# Mutating a nanobody against a DUF3782 protein

The target was the DUF3782 domain-containing protein from *Methanospirillum hungatei*.

Target sequence: MDSEKSFRNGLAEILAGTGYSVQNFVTSDTKGVVFGRPAEIDIDVIIKGDRTIVVEIKSSVSKSDVFIFLKKVDFYRQISGKQVDNILMITPYIDDAARDIACQYNIIVCDTLSDIKPSIQKA

Starting nanobody, numbered sequentially along the chain: QVQLVESGGGLVQAGGSLRLSCVVSGSVSSRSLMGWYRQAPGKQRELVAAILSGGATDYVDSVKGRFTISKDNAKKTVYLQMNSLKPEDTADYFCNLTDFGKRSGSVWGQGTQVTVSS

Predicted starting complex, target first:
């Protein structure tokens, strides 16, 4: 079972009626912004009006995952030209080193779907 | 405007060492990511090492134990200490900065050539 797909479906249900929409992009990073070489990049975004939140859904998060997420955020800023208002990781498991970096970079970390709506409303 | 200037490349025999420097000019927030990348002739550019503003580091597997990324905040300089150099390390080495405290963009340096002879 693809737990990331299940989280994404649950996210769409939680945000139903709020005015936020969930979008998933799979696109080419030909300039190597994320990995330093050409690659296909998968990005999730929550949008309401002009407010944009870049989201990463993972079953677990390590230090490397946070590095990659930050590069994905940068890539999204470049390809969309949009201001990114918040960045959010949804994961039931995050190690201590990754959590410390997330805190430093103002990454919102939610370990349950019930935390998402309050977190993005307060941000 | 942020600018990056690399230095320290050159010709070195296999087994030797070099230290690359990347001097940052301009204003950089406390939420930045810097890295060293390399591009060998005919190949795609690849990540070598990265460092966050808070000091956490990461490396591609092929350089772990041989290369060390570090920074000197007072000099606004990021270093790549390259030890036990191999001919396959031959490449142009580029410094990159991404600033998450600003709305756009990453910045690249001009590159510095490293050539490792056998």

Every structure and outcome here came from a computational prediction, and none from an experiment.

## Round 1: F100H

For F100H, the model predicted greatly impaired binding relative to the starting nanobody, our first working design. In the binder's CDR3 loop, Phe100 had rested against target Leu70, Val73 and Tyr105. With histidine, the nanobody could not be placed reliably. A smaller, more polar ring probably suited that hydrophobic patch poorly, and Phe100 stayed.

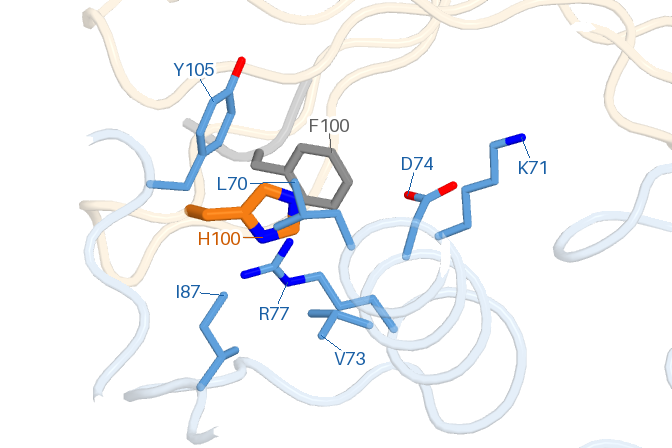
F100H, with the old side chain in gray, the new one in orange, and target residues including Leu70, Val73 and Tyr105 in blue. Dashes in these pictures mark polar contacts in a single prediction; only those that persist from model to model count as bonds in the text.

## Round 2: L33F

Modeling suggested that L33F loosened binding compared with the working design. Binder Leu33, in CDR1, had only grazed target Phe67, Lys71 and Tyr105. The variant's placement was uncertain, but perhaps a rigid aromatic ring did not fit where leucine had. The mutation was dropped.

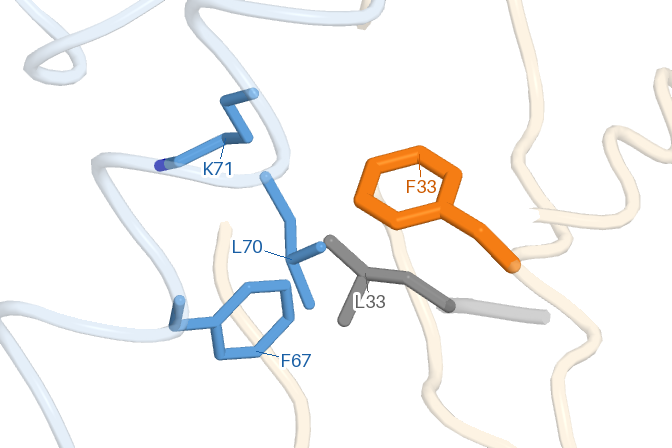
L33F beside target Phe67, Leu70 and Lys71.

## Round 3: S32Y

The bottom line on S32Y was that predicted binding stayed about the same. Serine and tyrosine at this CDR1 position both hydrogen-bonded to target Tyr105 through their backbone, which may explain why a much larger side chain mattered so little. The working design kept Ser32.

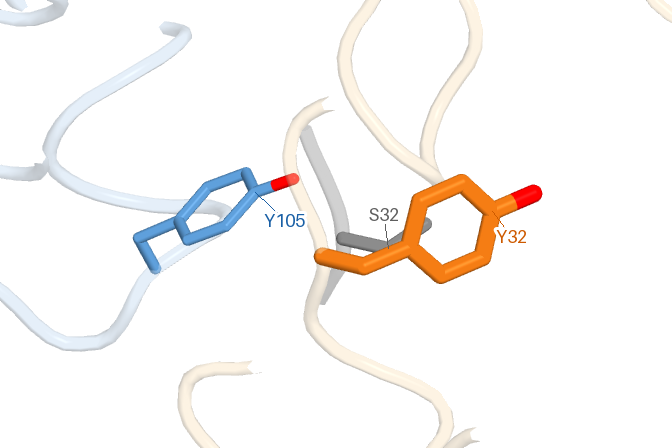
S32Y beside target Tyr105.

## Round 4: L33G

L33G was, by prediction, probably a far worse binder, and was discarded. Glycine removed the side chain that had brushed target Phe67, Lys71 and Tyr105, and no dependable complex emerged. Since phenylalanine had also fared poorly, leucine seemed to offer a useful size, perhaps supporting CDR1 itself.

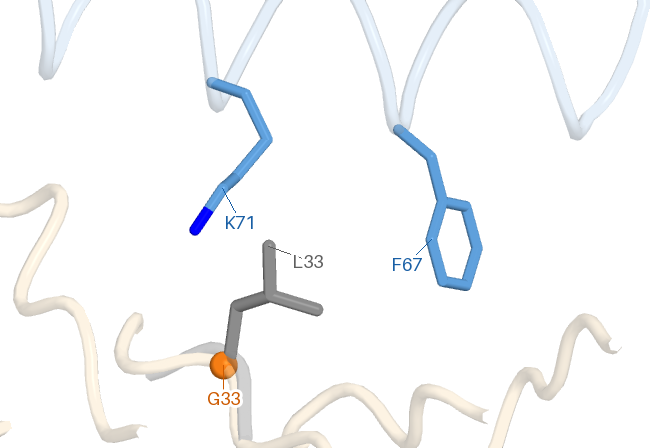
L33G laid onto the working design's pose, near target Phe67 and Lys71.

## Round 5: S32E/S53G/F100G

The computed outcome of S32E/S53G/F100G for target engagement was a large loss. Binder Ser32 had made a backbone hydrogen bond to target Tyr105, and CDR2's Ser53 had hydrogen-bonded to target Gln104 and Tyr105. The rejected variant had no clear binding position. Losing the Ser53 hydroxyl and Phe100 ring plausibly hurt the binder, although the mutations could not be judged separately.

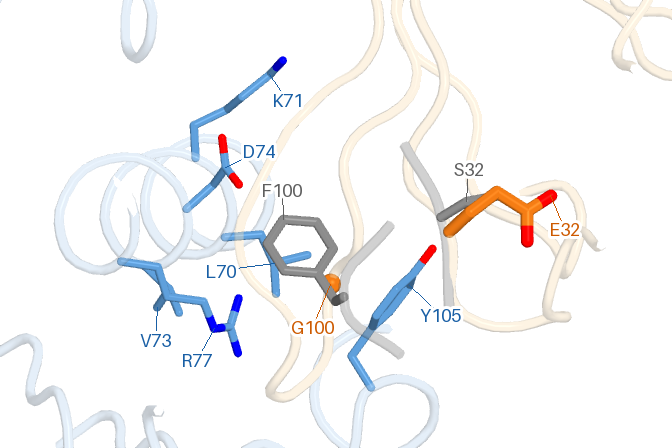
F100G and S32E, with target residues including Leu70, Val73 and Tyr105.

## Round 6: S53V

For S53V, the model indicated impaired binding. Valine has no hydroxyl to reproduce the side-chain hydrogen bonds from binder Ser53 to target Gln104 and Tyr105. That was a likely cause, though the new complex was too uncertain to inspect. Serine remained.

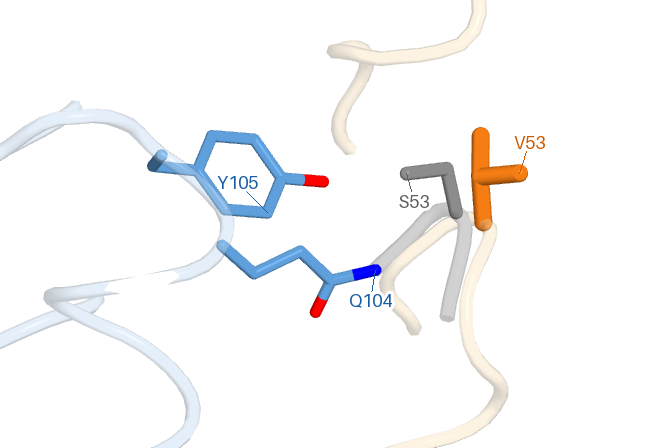
S53V beside target Gln104 and Tyr105.

## Round 7: R31W

The modeling suggested that R31W loosened binding sharply. Binder Arg31, in CDR1, had lain against target Tyr105, whereas the tryptophan variant found no convincing fit. Arginine's long, flexible chain can settle along an aromatic ring in ways that a bulky indole perhaps could not here. Arg31 was retained.

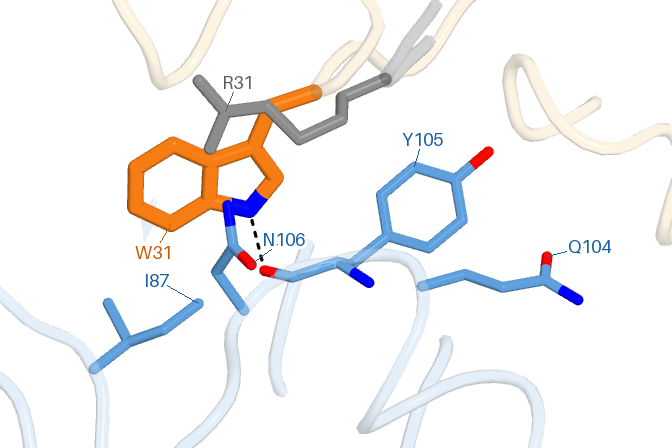
R31W with target Ile87, Gln104, Tyr105 and Asn106.

## Round 8: D58V/T98Q/S104E

D58V/T98Q/S104E came down to poorer predicted binding. In CDR2, Asp58 had leaned on target Phe67. In CDR3, Thr98 had sat against target Asp74, and Ser104 had skimmed target Arg77. With charge and shape changing together and no trustworthy new structure, the cause remained open. None of these mutations was kept.

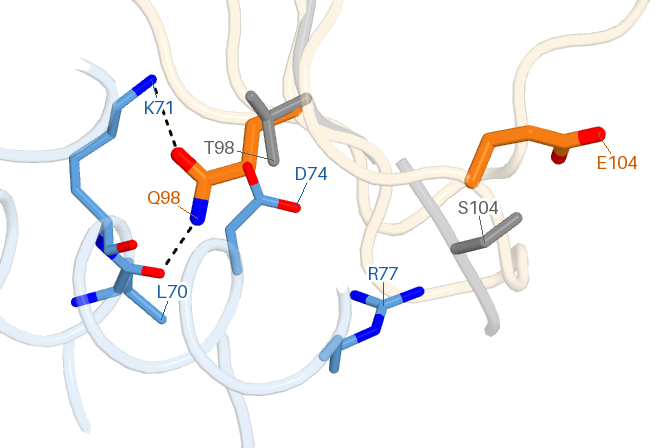
T98Q and S104E with target Leu70, Lys71, Asp74 and Arg77.

## Round 9: S32E/L33F/F100N

The prediction marked S32E/L33F/F100N as probably a much worse binder, and it was set aside. It added a charge to CDR1, repeated the unfavorable L33F, and replaced the ring facing target Leu70, Val73 and Tyr105 with a small amide. Lost hydrophobic packing may have contributed, but the new contacts could not be determined.

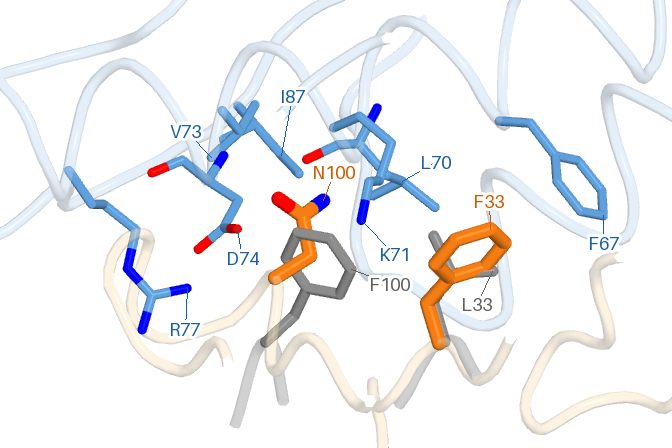
F100N and L33F laid onto the working design's pose, with target residues including Phe67, Leu70 and Val73.

## Round 10: G54Y

For modeled engagement, G54Y was a large loss. Binder Gly54, in CDR2, had made only glancing contact with target Gln104, and tyrosine left the complex unresolved. Glycine allows tight turns and takes little room, so a large ring may have distorted or crowded the loop. Gly54 stayed.

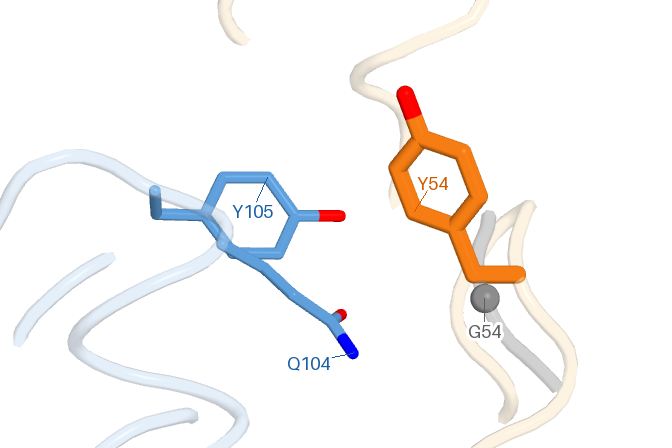
G54Y beside target Gln104 and Tyr105.

## Round 11: S106Q

The model reported impaired binding for S106Q. Binder Ser106, in CDR3, had lightly touched target Asp74 and Gln78. Glutamine is also polar but may have been too long, although no reliable pose was available to check. The working design was still the starting nanobody.

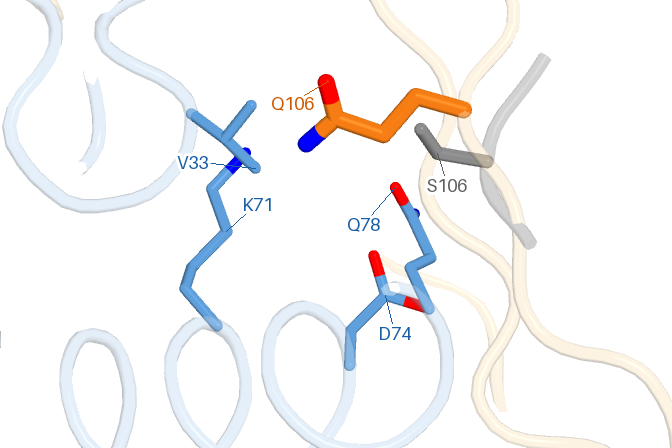
S106Q with target Val33, Lys71, Asp74 and Gln78.

## Round 12: G101D

The modeled complex suggested that G101D tightened binding greatly, and it entered the working design. Neither glycine nor aspartate at this CDR3 position touched the target consistently. Instead, the nanobody shifted. Its framework Gln44 met target Arg37, its Arg45 hydrogen-bonded to the backbone of target Gly36, and its Asp58 settled against target Ser64. The backbone bond from binder Ser32 to target Tyr105 was lost.

Direct contacts at the mutated site did not explain the gain. Aspartate may have restricted the loop's shape and so favored the new orientation.

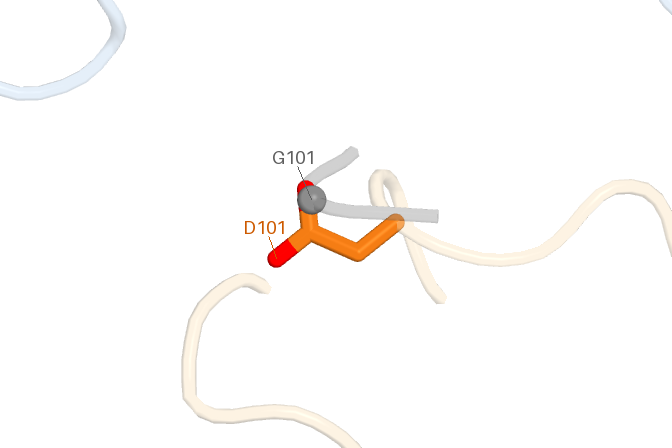
G101D, with no target residue near enough to be drawn.

## Round 13: T98I

The bottom line on T98I, added to G101D, was improved predicted binding, and it was carried forward. Binder Thr98 had by now been hydrogen-bonding to target Lys71 as well as resting against Asp74. Isoleucine kept only the packing.

Elsewhere, binder Ser32 regained its bond to target Tyr105. Binder Tyr37 traded packing against target Gly36 for a hydrogen bond to the backbone of target Val33. Binder Gln44 moved from target Arg37 to Pro38, and binder Arg45 released target Gly36. Isoleucine, branched like threonine but larger and nonpolar, perhaps seated the whole interface better.

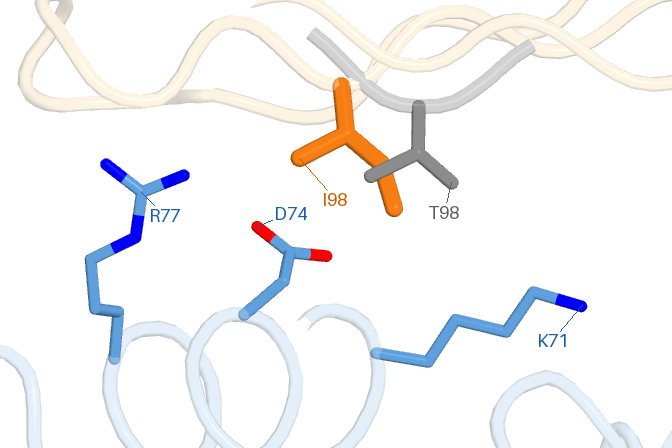
T98I with target Lys71, Asp74 and Arg77.

## Round 14: S30N/G54D/D99S

S30N/G54D/D99S was predicted to be a far worse binder and was not adopted. In CDR1, Asn30 gained a backbone hydrogen bond to target Gln104, which serine had only brushed. Binder Asp54 grazed target Ile101 and Gln104, while CDR3's Ser99 preserved the backbone bond to target Arg77.

The losses lay along CDR2, where Ala56 left target Ile101, and Thr57 and Asp58 lost their hydrogen bonds to target Lys63 and Ser64, respectively. As with G54Y, replacing glycine may have disturbed that loop, but G54D was not tested alone.

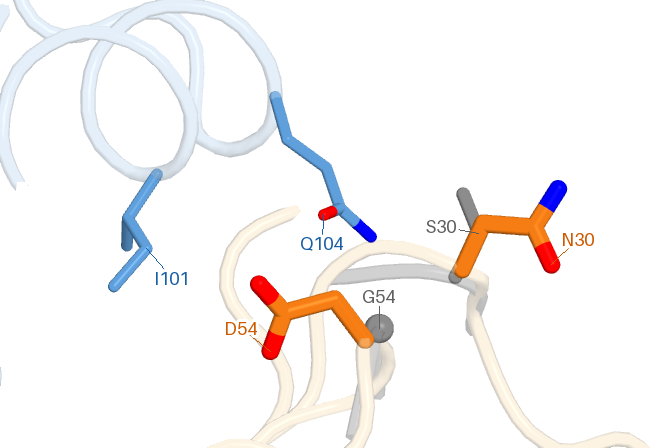
S30N and G54D with target Ile101 and Gln104.

## Round 15: A50S/S104G/S106N

The outcome of A50S/S104G/S106N for predicted engagement was an improvement, and all three joined the working design. In CDR2, Ser50 kept alanine's packing against target Phe67 and added a hydrogen bond to target Lys71. Binder Gly104 just reached target Gln78, where serine had lacked any steady contact. Binder Asn106 turned a light touch on target Asp74 into packing and a hydrogen bond. Short polar side chains seemed to suit these charged partners, though no single mutation could claim the gain.

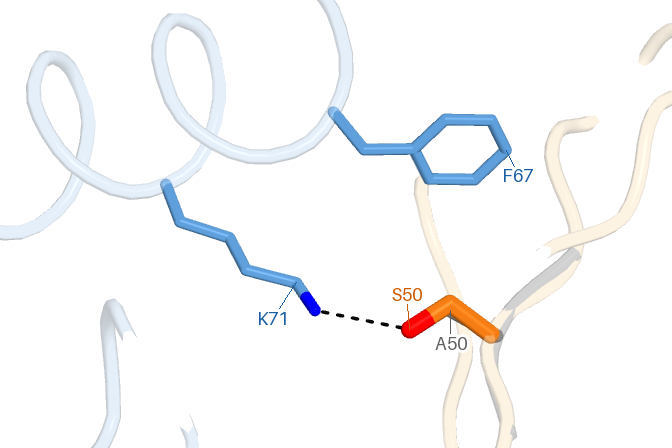
A50S beside target Phe67 and Lys71.

## Round 16: S50D

For S50D, the model predicted severely impaired binding. Binder Asp50 still lay against target Phe67 and turned the hydrogen bond with target Lys71 into a salt bridge. However, the nanobody moved: its Ser32 lost the bond to target Tyr105, its Leu52 left target Ile101, and its Phe100 left target Val73. Accommodating the charge apparently cost more than the salt bridge returned, so Ser50 stayed.

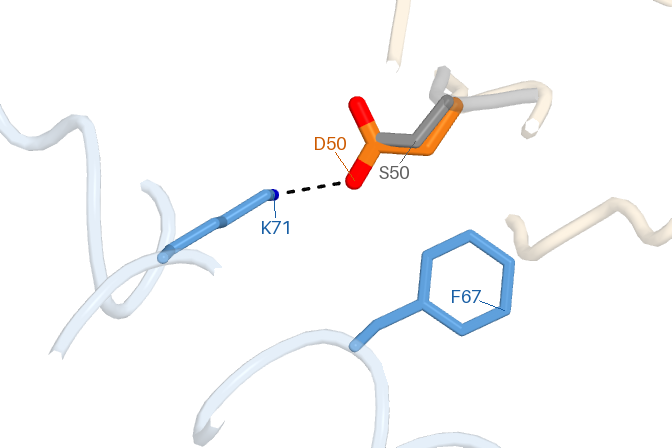
S50D beside target Phe67 and Lys71.

## Round 17: F100H/K102S/N106Q

Modeling suggested that F100H/K102S/N106Q, all in CDR3, greatly loosened binding relative to the working design. Binder Phe100 had covered the hydrophobic patch, while binder Lys102 had bonded through its backbone to target Arg77 and binder Asn106 had held target Asp74. No credible arrangement emerged, and the variant was dropped. Histidine at 100 and glutamine at 106 had each been unfavorable alone in the starting nanobody, so both may have contributed.

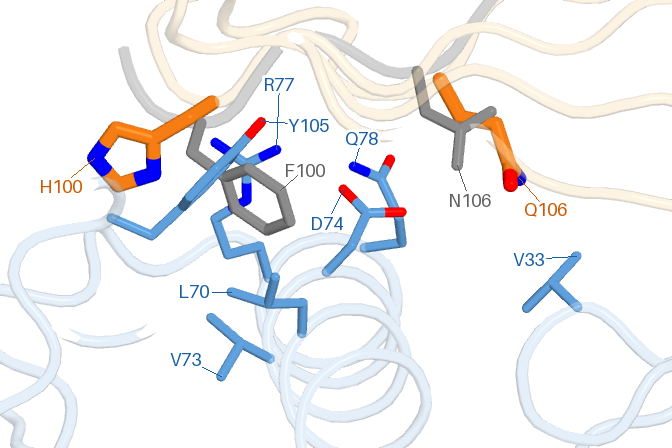
F100H and N106Q laid onto the working design's pose, with target residues including Leu70, Val73, Asp74 and Tyr105.

## The resulting design

The best design carried A50S/T98I/G101D/S104G/S106N. Its interface was confidently modeled, and its predicted binding was far better than at the start.

Final sequence: QVQLVESGGGLVQAGGSLRLSCVVSGSVSSRSLMGWYRQAPGKQRELVASILSGGATDYVDSVKGRFTISKDNAKKTVYLQMNSLKPEDTADYFCNLIDFDKRGGNVWGQGTQVTVSS

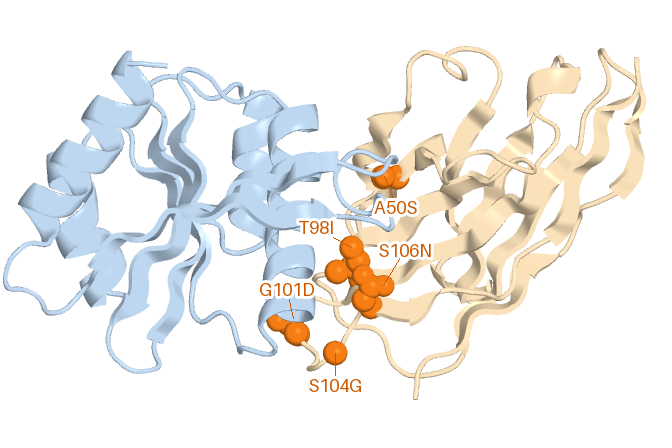
The whole final complex, with the target in pale blue, the binder in pale orange, and side chains that differ from the start as orange spheres.

## What this target wanted from a binder

The predictions favored hydrophobic cover for the target's helices: binder Phe100 on target Leu70, Val73 and Tyr105, binder Leu52 on target Phe67, Ile101 and Tyr105, and binder Leu33 on target Leu70 and Lys71. The binder's flexible Arg31 and hydroxyl-bearing Ser53 also converged on target Tyr105.

Near target Lys71 and Asp74, the favored binder residues were neutral: short, polar Ser50 and Asn106, and nonpolar Ile98. Binder Asp101 was strongly preferred to glycine despite lacking a steady contact. The binder's backbone held target Lys63 and Arg77, while its framework residues Tyr37, Gln44, Glu46, Leu47 and Trp108 engaged the target loop from Val33 to Pro38.

In the binder, the predictions argued against smaller or more polar replacements for Phe100, glycine or phenylalanine at 33, tryptophan at 31, valine at 53, replacing Gly54, and glutamine at 106. They also disfavored aspartate at 50, where an attractive salt bridge came at the expense of packing elsewhere.